The target is (S)-ureidoglycine aminohydrolase cupin domain-containing protein.

Target sequence: MSELAAGQGVDASDVALQHTAVEDWQRVTGDPTTASAPLGSLGELEIGLWEMSGGTMRDVEADEFFVVLTGAGVIDFDDPGLPPLQIGPGSVVRLADGMHTTWTITDGPLRKLYLT

Starting nanobody, numbered sequentially along its chain: QVQLQESGGGLVQPGGSLTLSCAASGYTSGIAATGWFRQAPGKENEGVAAITYNGGSITYADSVKGRFTISRDNAKDTVYLRMNSLKPEDTAIYYCASLVPGRSPYTFEYYWGQGTQVTVSS

All structures and binding outcomes described here were computed, not measured.

In round 1, with R103G in the binder's CDR3, predicted binding came out far weaker than for the starting design. The arginine had made no steady contact with the target, yet the glycine variant could not be placed reliably, so the contacts did not explain the loss. Glycine allows a backbone much more freedom and may have loosened the loop. The starting design remained the current lead.

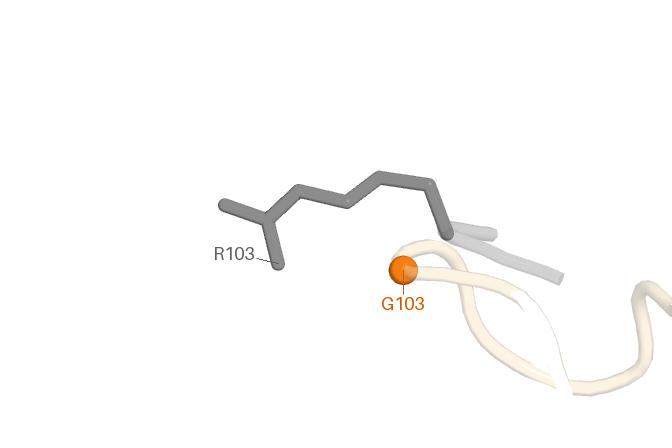
Close-up of R103G, with the old side chain gray and the new one orange; target residues, blue in close-ups, are too distant to be drawn here. Each close-up shows one of several predicted models, with close polar atoms joined by dashes; the text follows the consensus of the predictions, so the two can differ.

In round 2, the binder bearing L99I in CDR3 was predicted to stick to the target better than the current lead. Both leucine and isoleucine rested against the target's W25, so no new partner accounted for the gain. Isoleucine branches closer to the backbone and may have fitted the tryptophan ring better or steadied the base of the loop. L99I was carried forward.

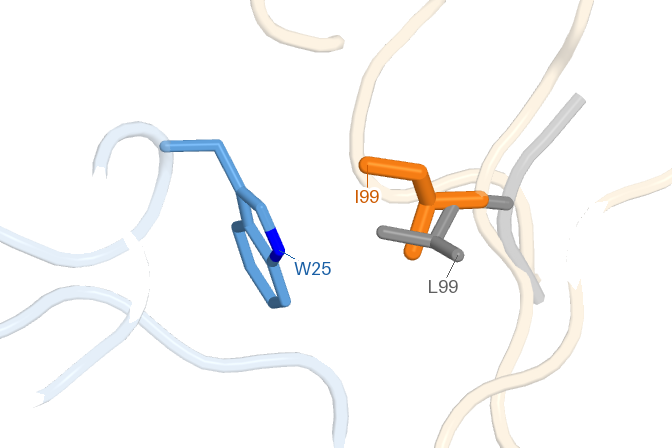
Close-up of L99I with the target's W25.

Round 3 tried T52D in CDR2, and predicted affinity was severely compromised relative to the current lead. The threonine had lain against the target's W25 and R58, whereas aspartate gave no trustworthy model of the complex. An acid near an arginine might look attractive, but partly burying a charge beside a tryptophan probably cost more than any pairing could repay.

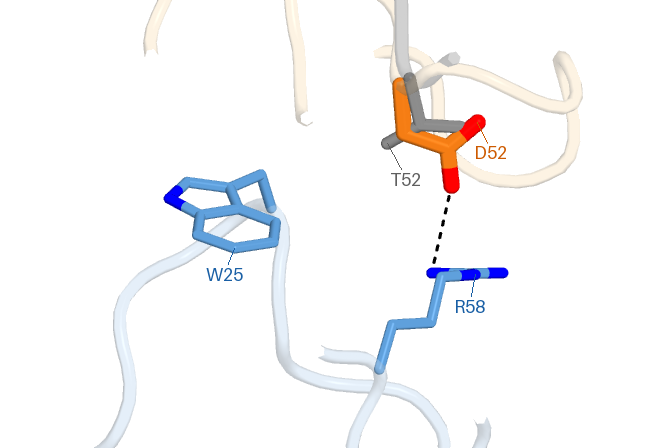
Close-up of T52D with the target's W25 and R58.

In round 4, the modelled T52R variant bound far less favorably than the current lead. Threonine's contacts with the target's W25 and R58 again gave way to an uncertain binding mode. Since both charges had failed, the position seemed to need a small, uncharged side chain, and the binder kept T52.

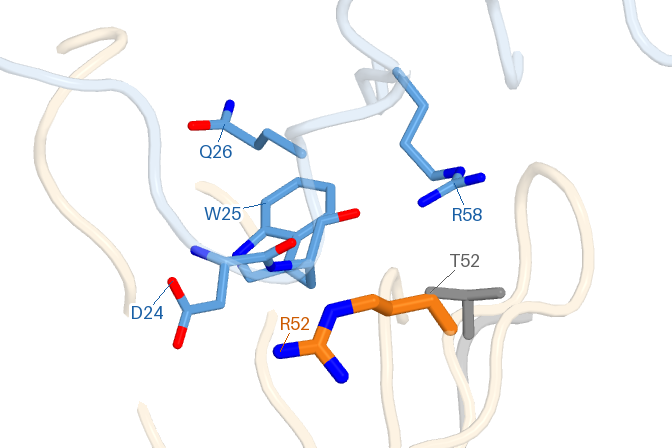
Close-up of T52R laid onto the earlier design's pose, with the target's D24, W25, Q26 and R58.

According to the prediction in round 5, the CDR1 variant Y27L bound worse than the current lead. The tyrosine had hydrogen-bonded to the target's D97 and to the backbone of its G98, while leucine made no lasting contact. A purely hydrocarbon side chain cannot form such bonds, which likely explained the loss.

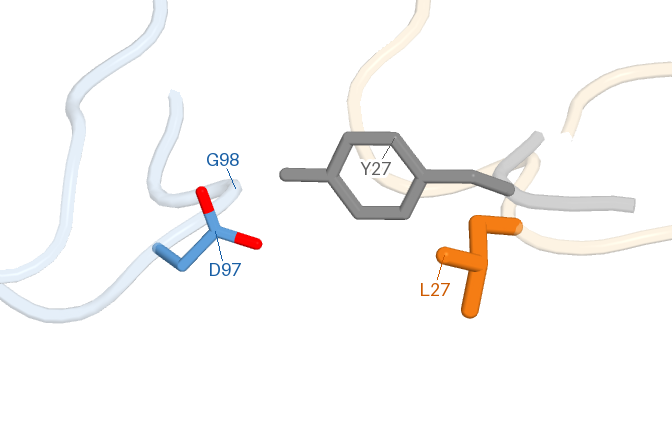
Close-up of Y27L with the target's D97 and G98.

Round 6 introduced P105M in CDR3, and the computed consequence for binding was a loss against the current lead. Proline had sat against the target's E46 and T116. Methionine kept T116 and reached the target's A62 and Y114, but it left E46, and the binder's neighboring Y106 lost its hydrogen bond to the target's K112. The rigid proline may have mattered partly by positioning that tyrosine.

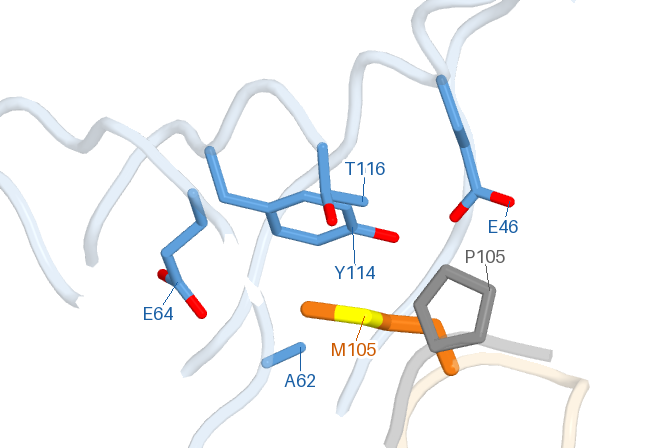
Close-up of P105M with the target's E46, A62, E64, Y114 and T116.

With I31S in CDR1, in round 7, predicted binding came out far weaker than for the current lead. Isoleucine had only grazed the target's V60 and H100, yet with serine no dependable arrangement of the complex emerged. Such light contacts hardly explained so large an effect. The hydrophobic side chain may also have helped to hold CDR1 in shape.

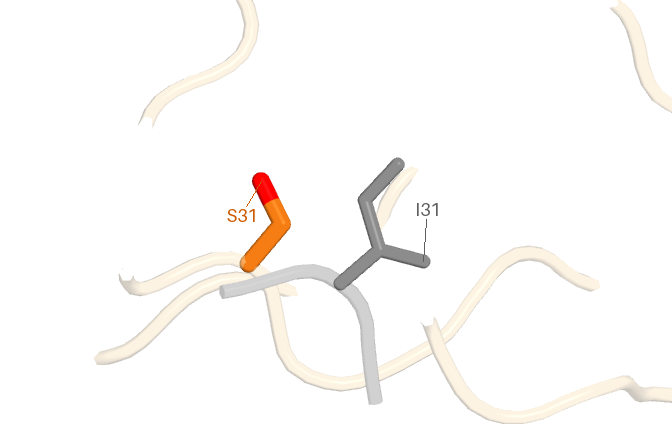
Close-up of I31S, with no target residue near enough to be drawn.

In round 8, the binder bearing P105N was predicted to hold the target less well than the current lead. Where proline had fitted against the target's E46 and T116, asparagine merely brushed its S36, P38 and E46. The binder's Y106 also lost its contact with the target's S36. Both a nonpolar and a polar replacement had now disturbed the adjacent tyrosine, supporting a structural role for the proline, which was retained.

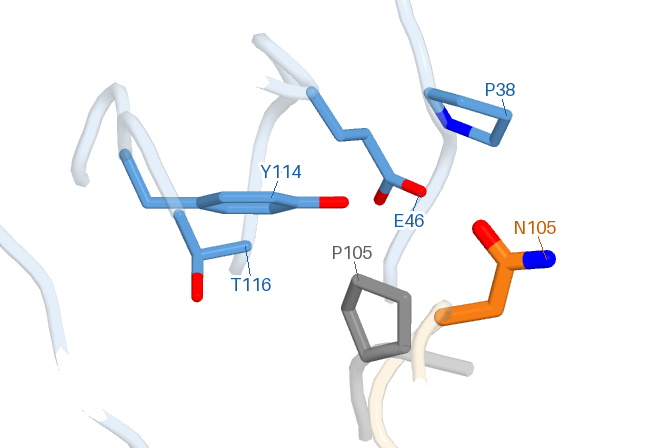
Close-up of P105N with the target's P38, E46, Y114 and T116.

Round 9 tested Y53R in CDR2, and expected affinity fell far below that of the current lead. The tyrosine had leaned on the target's H100, and the arginine variant found no convincing position on the target. A flat aromatic ring plausibly suited the histidine better than a flexible, charged chain did.

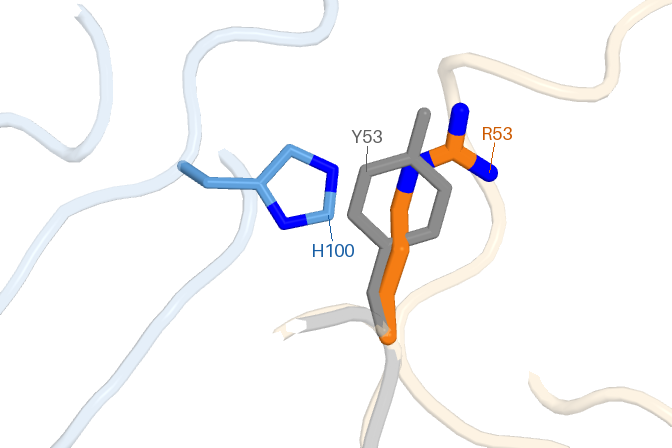
Close-up of Y53R with the target's H100.

In round 10, the modelled Y27R variant bound about as favorably as the current lead. Tyrosine's hydrogen bonds to the target's D97 and G98 backbone were exchanged for a salt bridge with D97. Taken with the leucine result, this suggested that the position needed a polar partner for the aspartate, a role either tyrosine or arginine could fill. The mutation brought no advantage and was not kept.

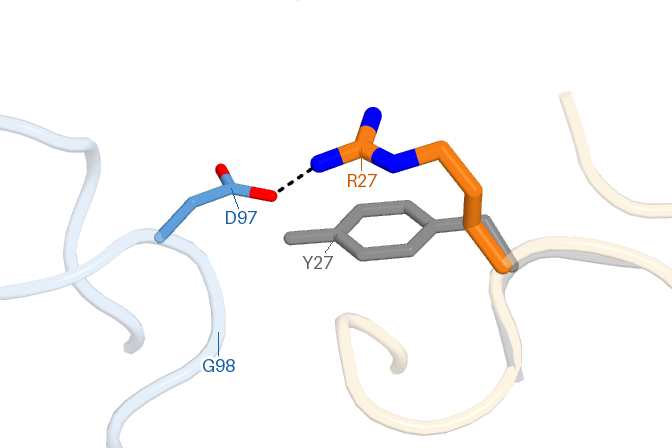
Close-up of Y27R with the target's D97 and G98.

The prediction in round 11 had the CDR3 variant Y106P binding worse than the current lead. Tyrosine had nestled against the target's S36, W50 and Y114 and hydrogen-bonded to its E64 and K112. Proline, with neither an aromatic ring nor a hydroxyl, only skimmed S36, and the binder's P105 came away from the target's E46 and T116.

The loop found other contacts, with the binder's P101 meeting the target's W25, and the binder's R103 and S104 hydrogen-bonding to the target's T116 backbone and E46, respectively. These apparently could not make up for a side chain that matched both the aromatic and the charged parts of its site.

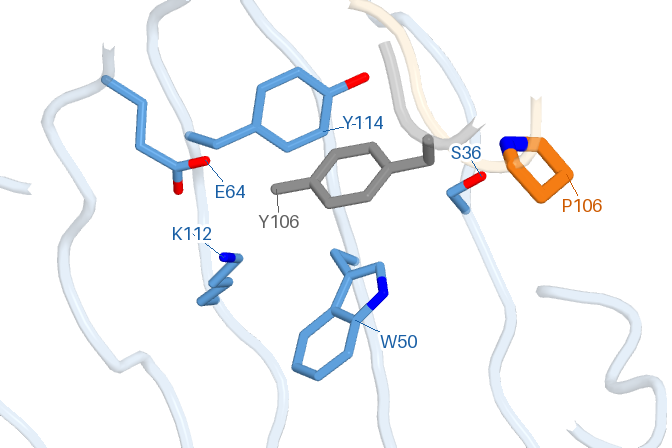
Close-up of Y106P with the target's S36, W50, E64, K112 and Y114.

Round 12 brought A33E in CDR1, and the computed result was a gain in binding over the current lead. Alanine and glutamate both lay against the target's W25, and no new salt bridge appeared, so the contacts left the cause open. The longer side chain may have offered the ring more surface while keeping its charged end in water. A33E joined L99I in the current lead.

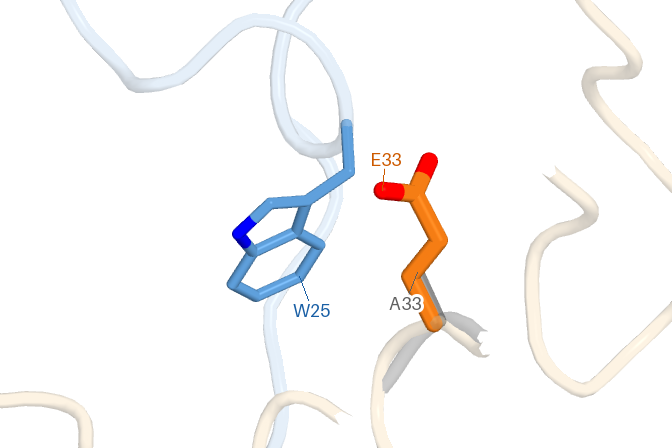
Close-up of A33E with the target's W25.

With F108I in CDR3, in round 13, predicted binding came out weaker than for the current lead. Phenylalanine had pressed against the target's W25, whereas isoleucine met its E23 instead. Elsewhere, the binder's P101 reached W25 and its R103 formed a salt bridge with the target's D97, while the binder's P105 lost the target's T116. Giving up the contact between aromatic rings probably outweighed these additions.

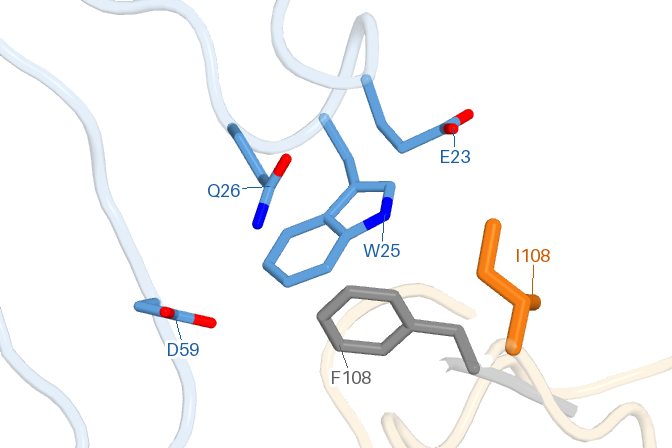
Close-up of F108I with the target's E23, W25, Q26 and D59.

In round 14, the binder bearing Y53R, now on top of A33E, was predicted to stick worse than the current lead. This time arginine took over tyrosine's contact with the target's H100, but the binder's Y27 lost its hydrogen bond to the backbone of the target's G98. Keeping the same partner was apparently not enough, perhaps because arginine shifted how the nearby loops sat.

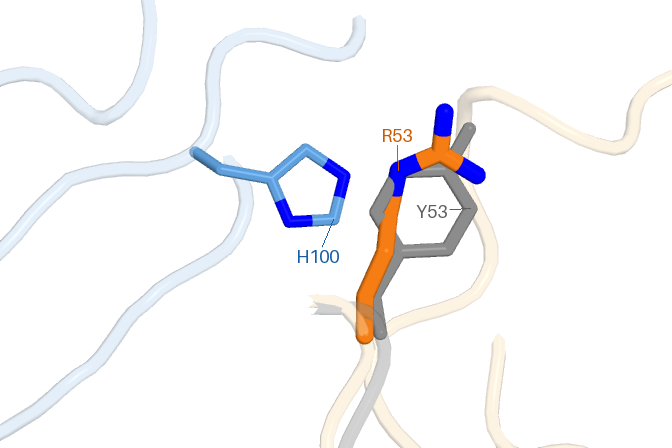
Close-up of Y53R with the target's H100.

Round 15 tried F108V, and predicted affinity was badly compromised compared with the current lead. Unlike phenylalanine, valine had no steady hold on the target's W25 or any other target residue. The binder's P101 again met W25, while its Y106 lost the hydrogen bond to the target's K112. The decline from phenylalanine through isoleucine to valine suggested a need for both reach and a broad ring, and the binder kept F108.

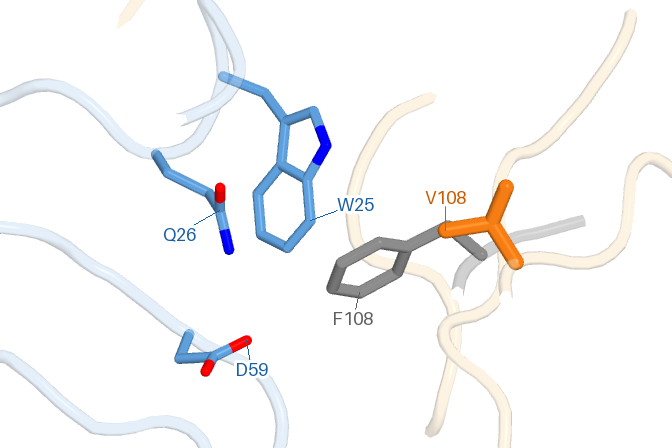
Close-up of F108V with the target's W25, Q26 and D59.

In round 16, the modelled CDR2 variant G56E bound about as favorably as the current lead. Glycine had made only glancing contact with the target's R58, and glutamate formed a salt bridge with it. Surface salt bridges often yield little, because both charges must give up water and mobility, and that may have been the case here. The mutation was not adopted.

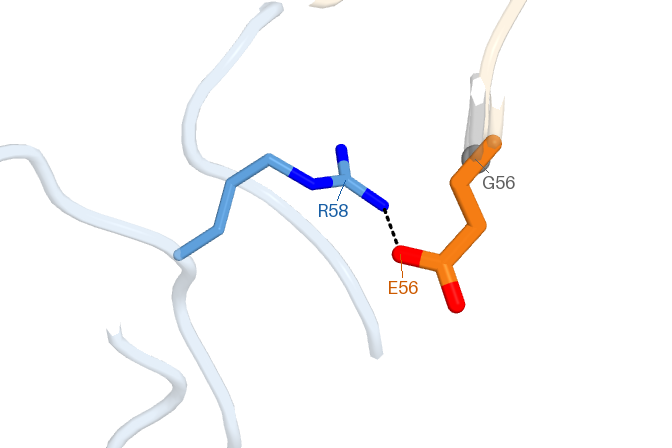
Close-up of G56E with the target's R58.

According to the prediction in round 17, the CDR3 variant P101R bound better than the current lead. Proline had contacted only the target's V60. Arginine stretched along the target's V60, E61 and A62, hydrogen-bonded to the V60 backbone and formed a salt bridge with the target's D59. Its long stem and positive tip appeared well matched to this acidic stretch.

The binder's I31 and G56 also gained backbone hydrogen bonds to the target's H100 and R58, respectively, although the binder's Y27 lost its bond to the target's G98 backbone. That bond was therefore apparently dispensable. P101R was carried forward.

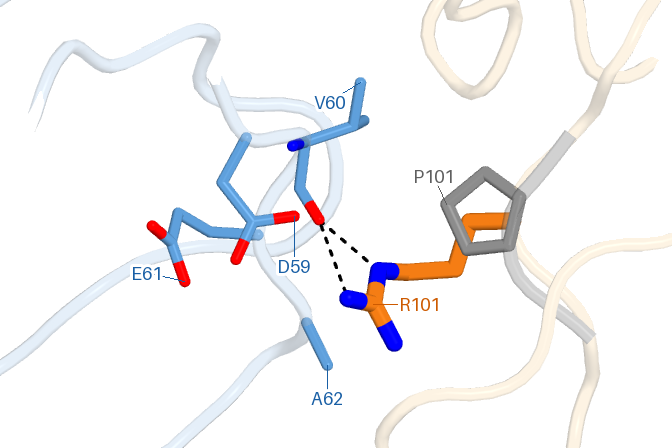
Close-up of P101R with the target's D59, V60, E61 and A62.

Round 18 returned to Y53R, now with P101R present, and the computed consequence for binding was a loss against the current lead. Arginine, like tyrosine, rested on the target's H100, but the binder's I31 lost its backbone hydrogen bond to that histidine. The mutation had fared poorly in three backgrounds, which pointed to a consistent preference for tyrosine over arginine here.

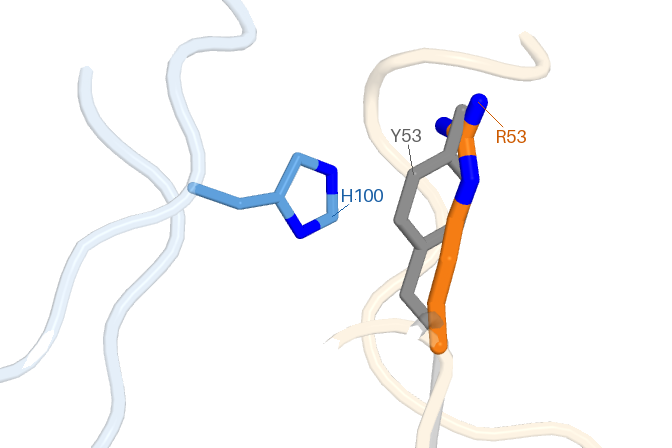
Close-up of Y53R with the target's H100.

With E33H in CDR1, in round 19, predicted binding came out weaker than for the current lead. Histidine lay against the target's W25 as glutamate had, so the contacts did not distinguish them. Since glutamate had outperformed both alanine and histidine, its flexible shape or negative charge may have mattered more than size alone. The binder kept E33.

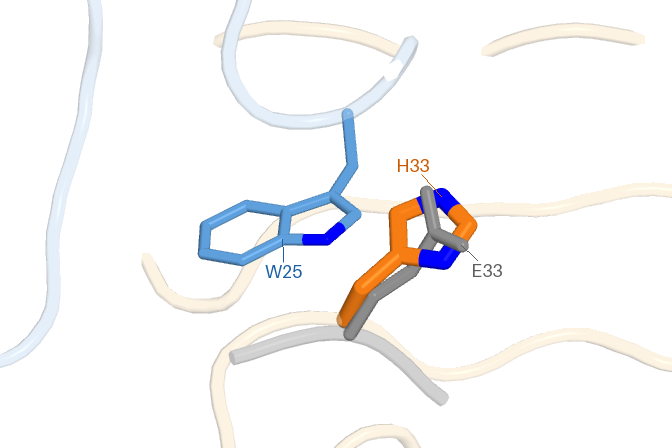
Close-up of E33H with the target's W25.

The best design overall carried L99I, A33E and P101R. It was predicted to bind far better than the starting nanobody, and its interface was modelled with confidence.

Final sequence: QVQLQESGGGLVQPGGSLTLSCAASGYTSGIAETGWFRQAPGKENEGVAAITYNGGSITYADSVKGRFTISRDNAKDTVYLRMNSLKPEDTAIYYCASIVRGRSPYTFEYYWGQGTQVTVSS

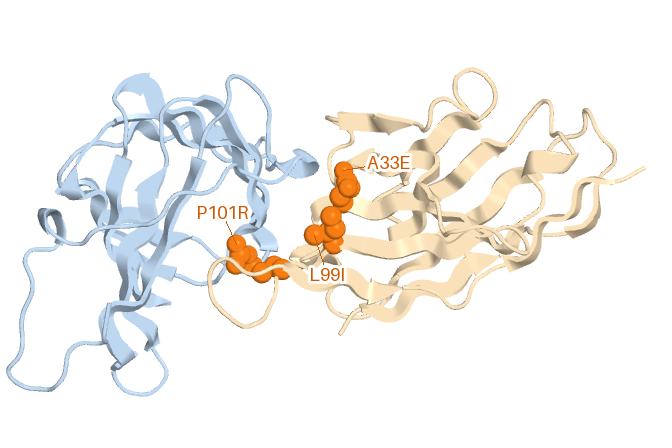
The whole final complex, with the target pale blue, the binder pale orange and the side chains changed by L99I, A33E and P101R as orange spheres.

The predictions favored a binder that surrounded the target's W25 with its own A32, E33, T52, I99 and F108. Within that group, they preferred glutamate at 33, a small uncharged residue at 52, isoleucine over leucine at 99 and an aromatic ring at 108. They also favored a long, positive side chain at binder position 101 to follow the target from D59 to A62. Tyrosine at binder position 106 suited the target's S36, W50, Y114 and K112, with proline at 105 probably holding it in place.

Elsewhere on the binder, the predictions favored tyrosine at 53 and isoleucine at 31, both next to the target's H100, and a hydrogen-bond donor or positive charge at 27 for the target's D97. Hydrogen bonds from the binder's N54 to the target's D78, and from the binder's G56 backbone to the target's R58, completed the modelled interface.

The changes to avoid in the binder, by these predictions, were either charge at 52, arginine at 53, leucine at 27, serine at 31, histidine at 33, smaller nonaromatic residues at 106 or 108, and mutations likely to loosen CDR3, such as replacing P105 or putting glycine at 103. An added salt bridge did not by itself improve predicted binding; the one that accompanied a gain came with close nonpolar contact and hydrogen bonding to the target's backbone.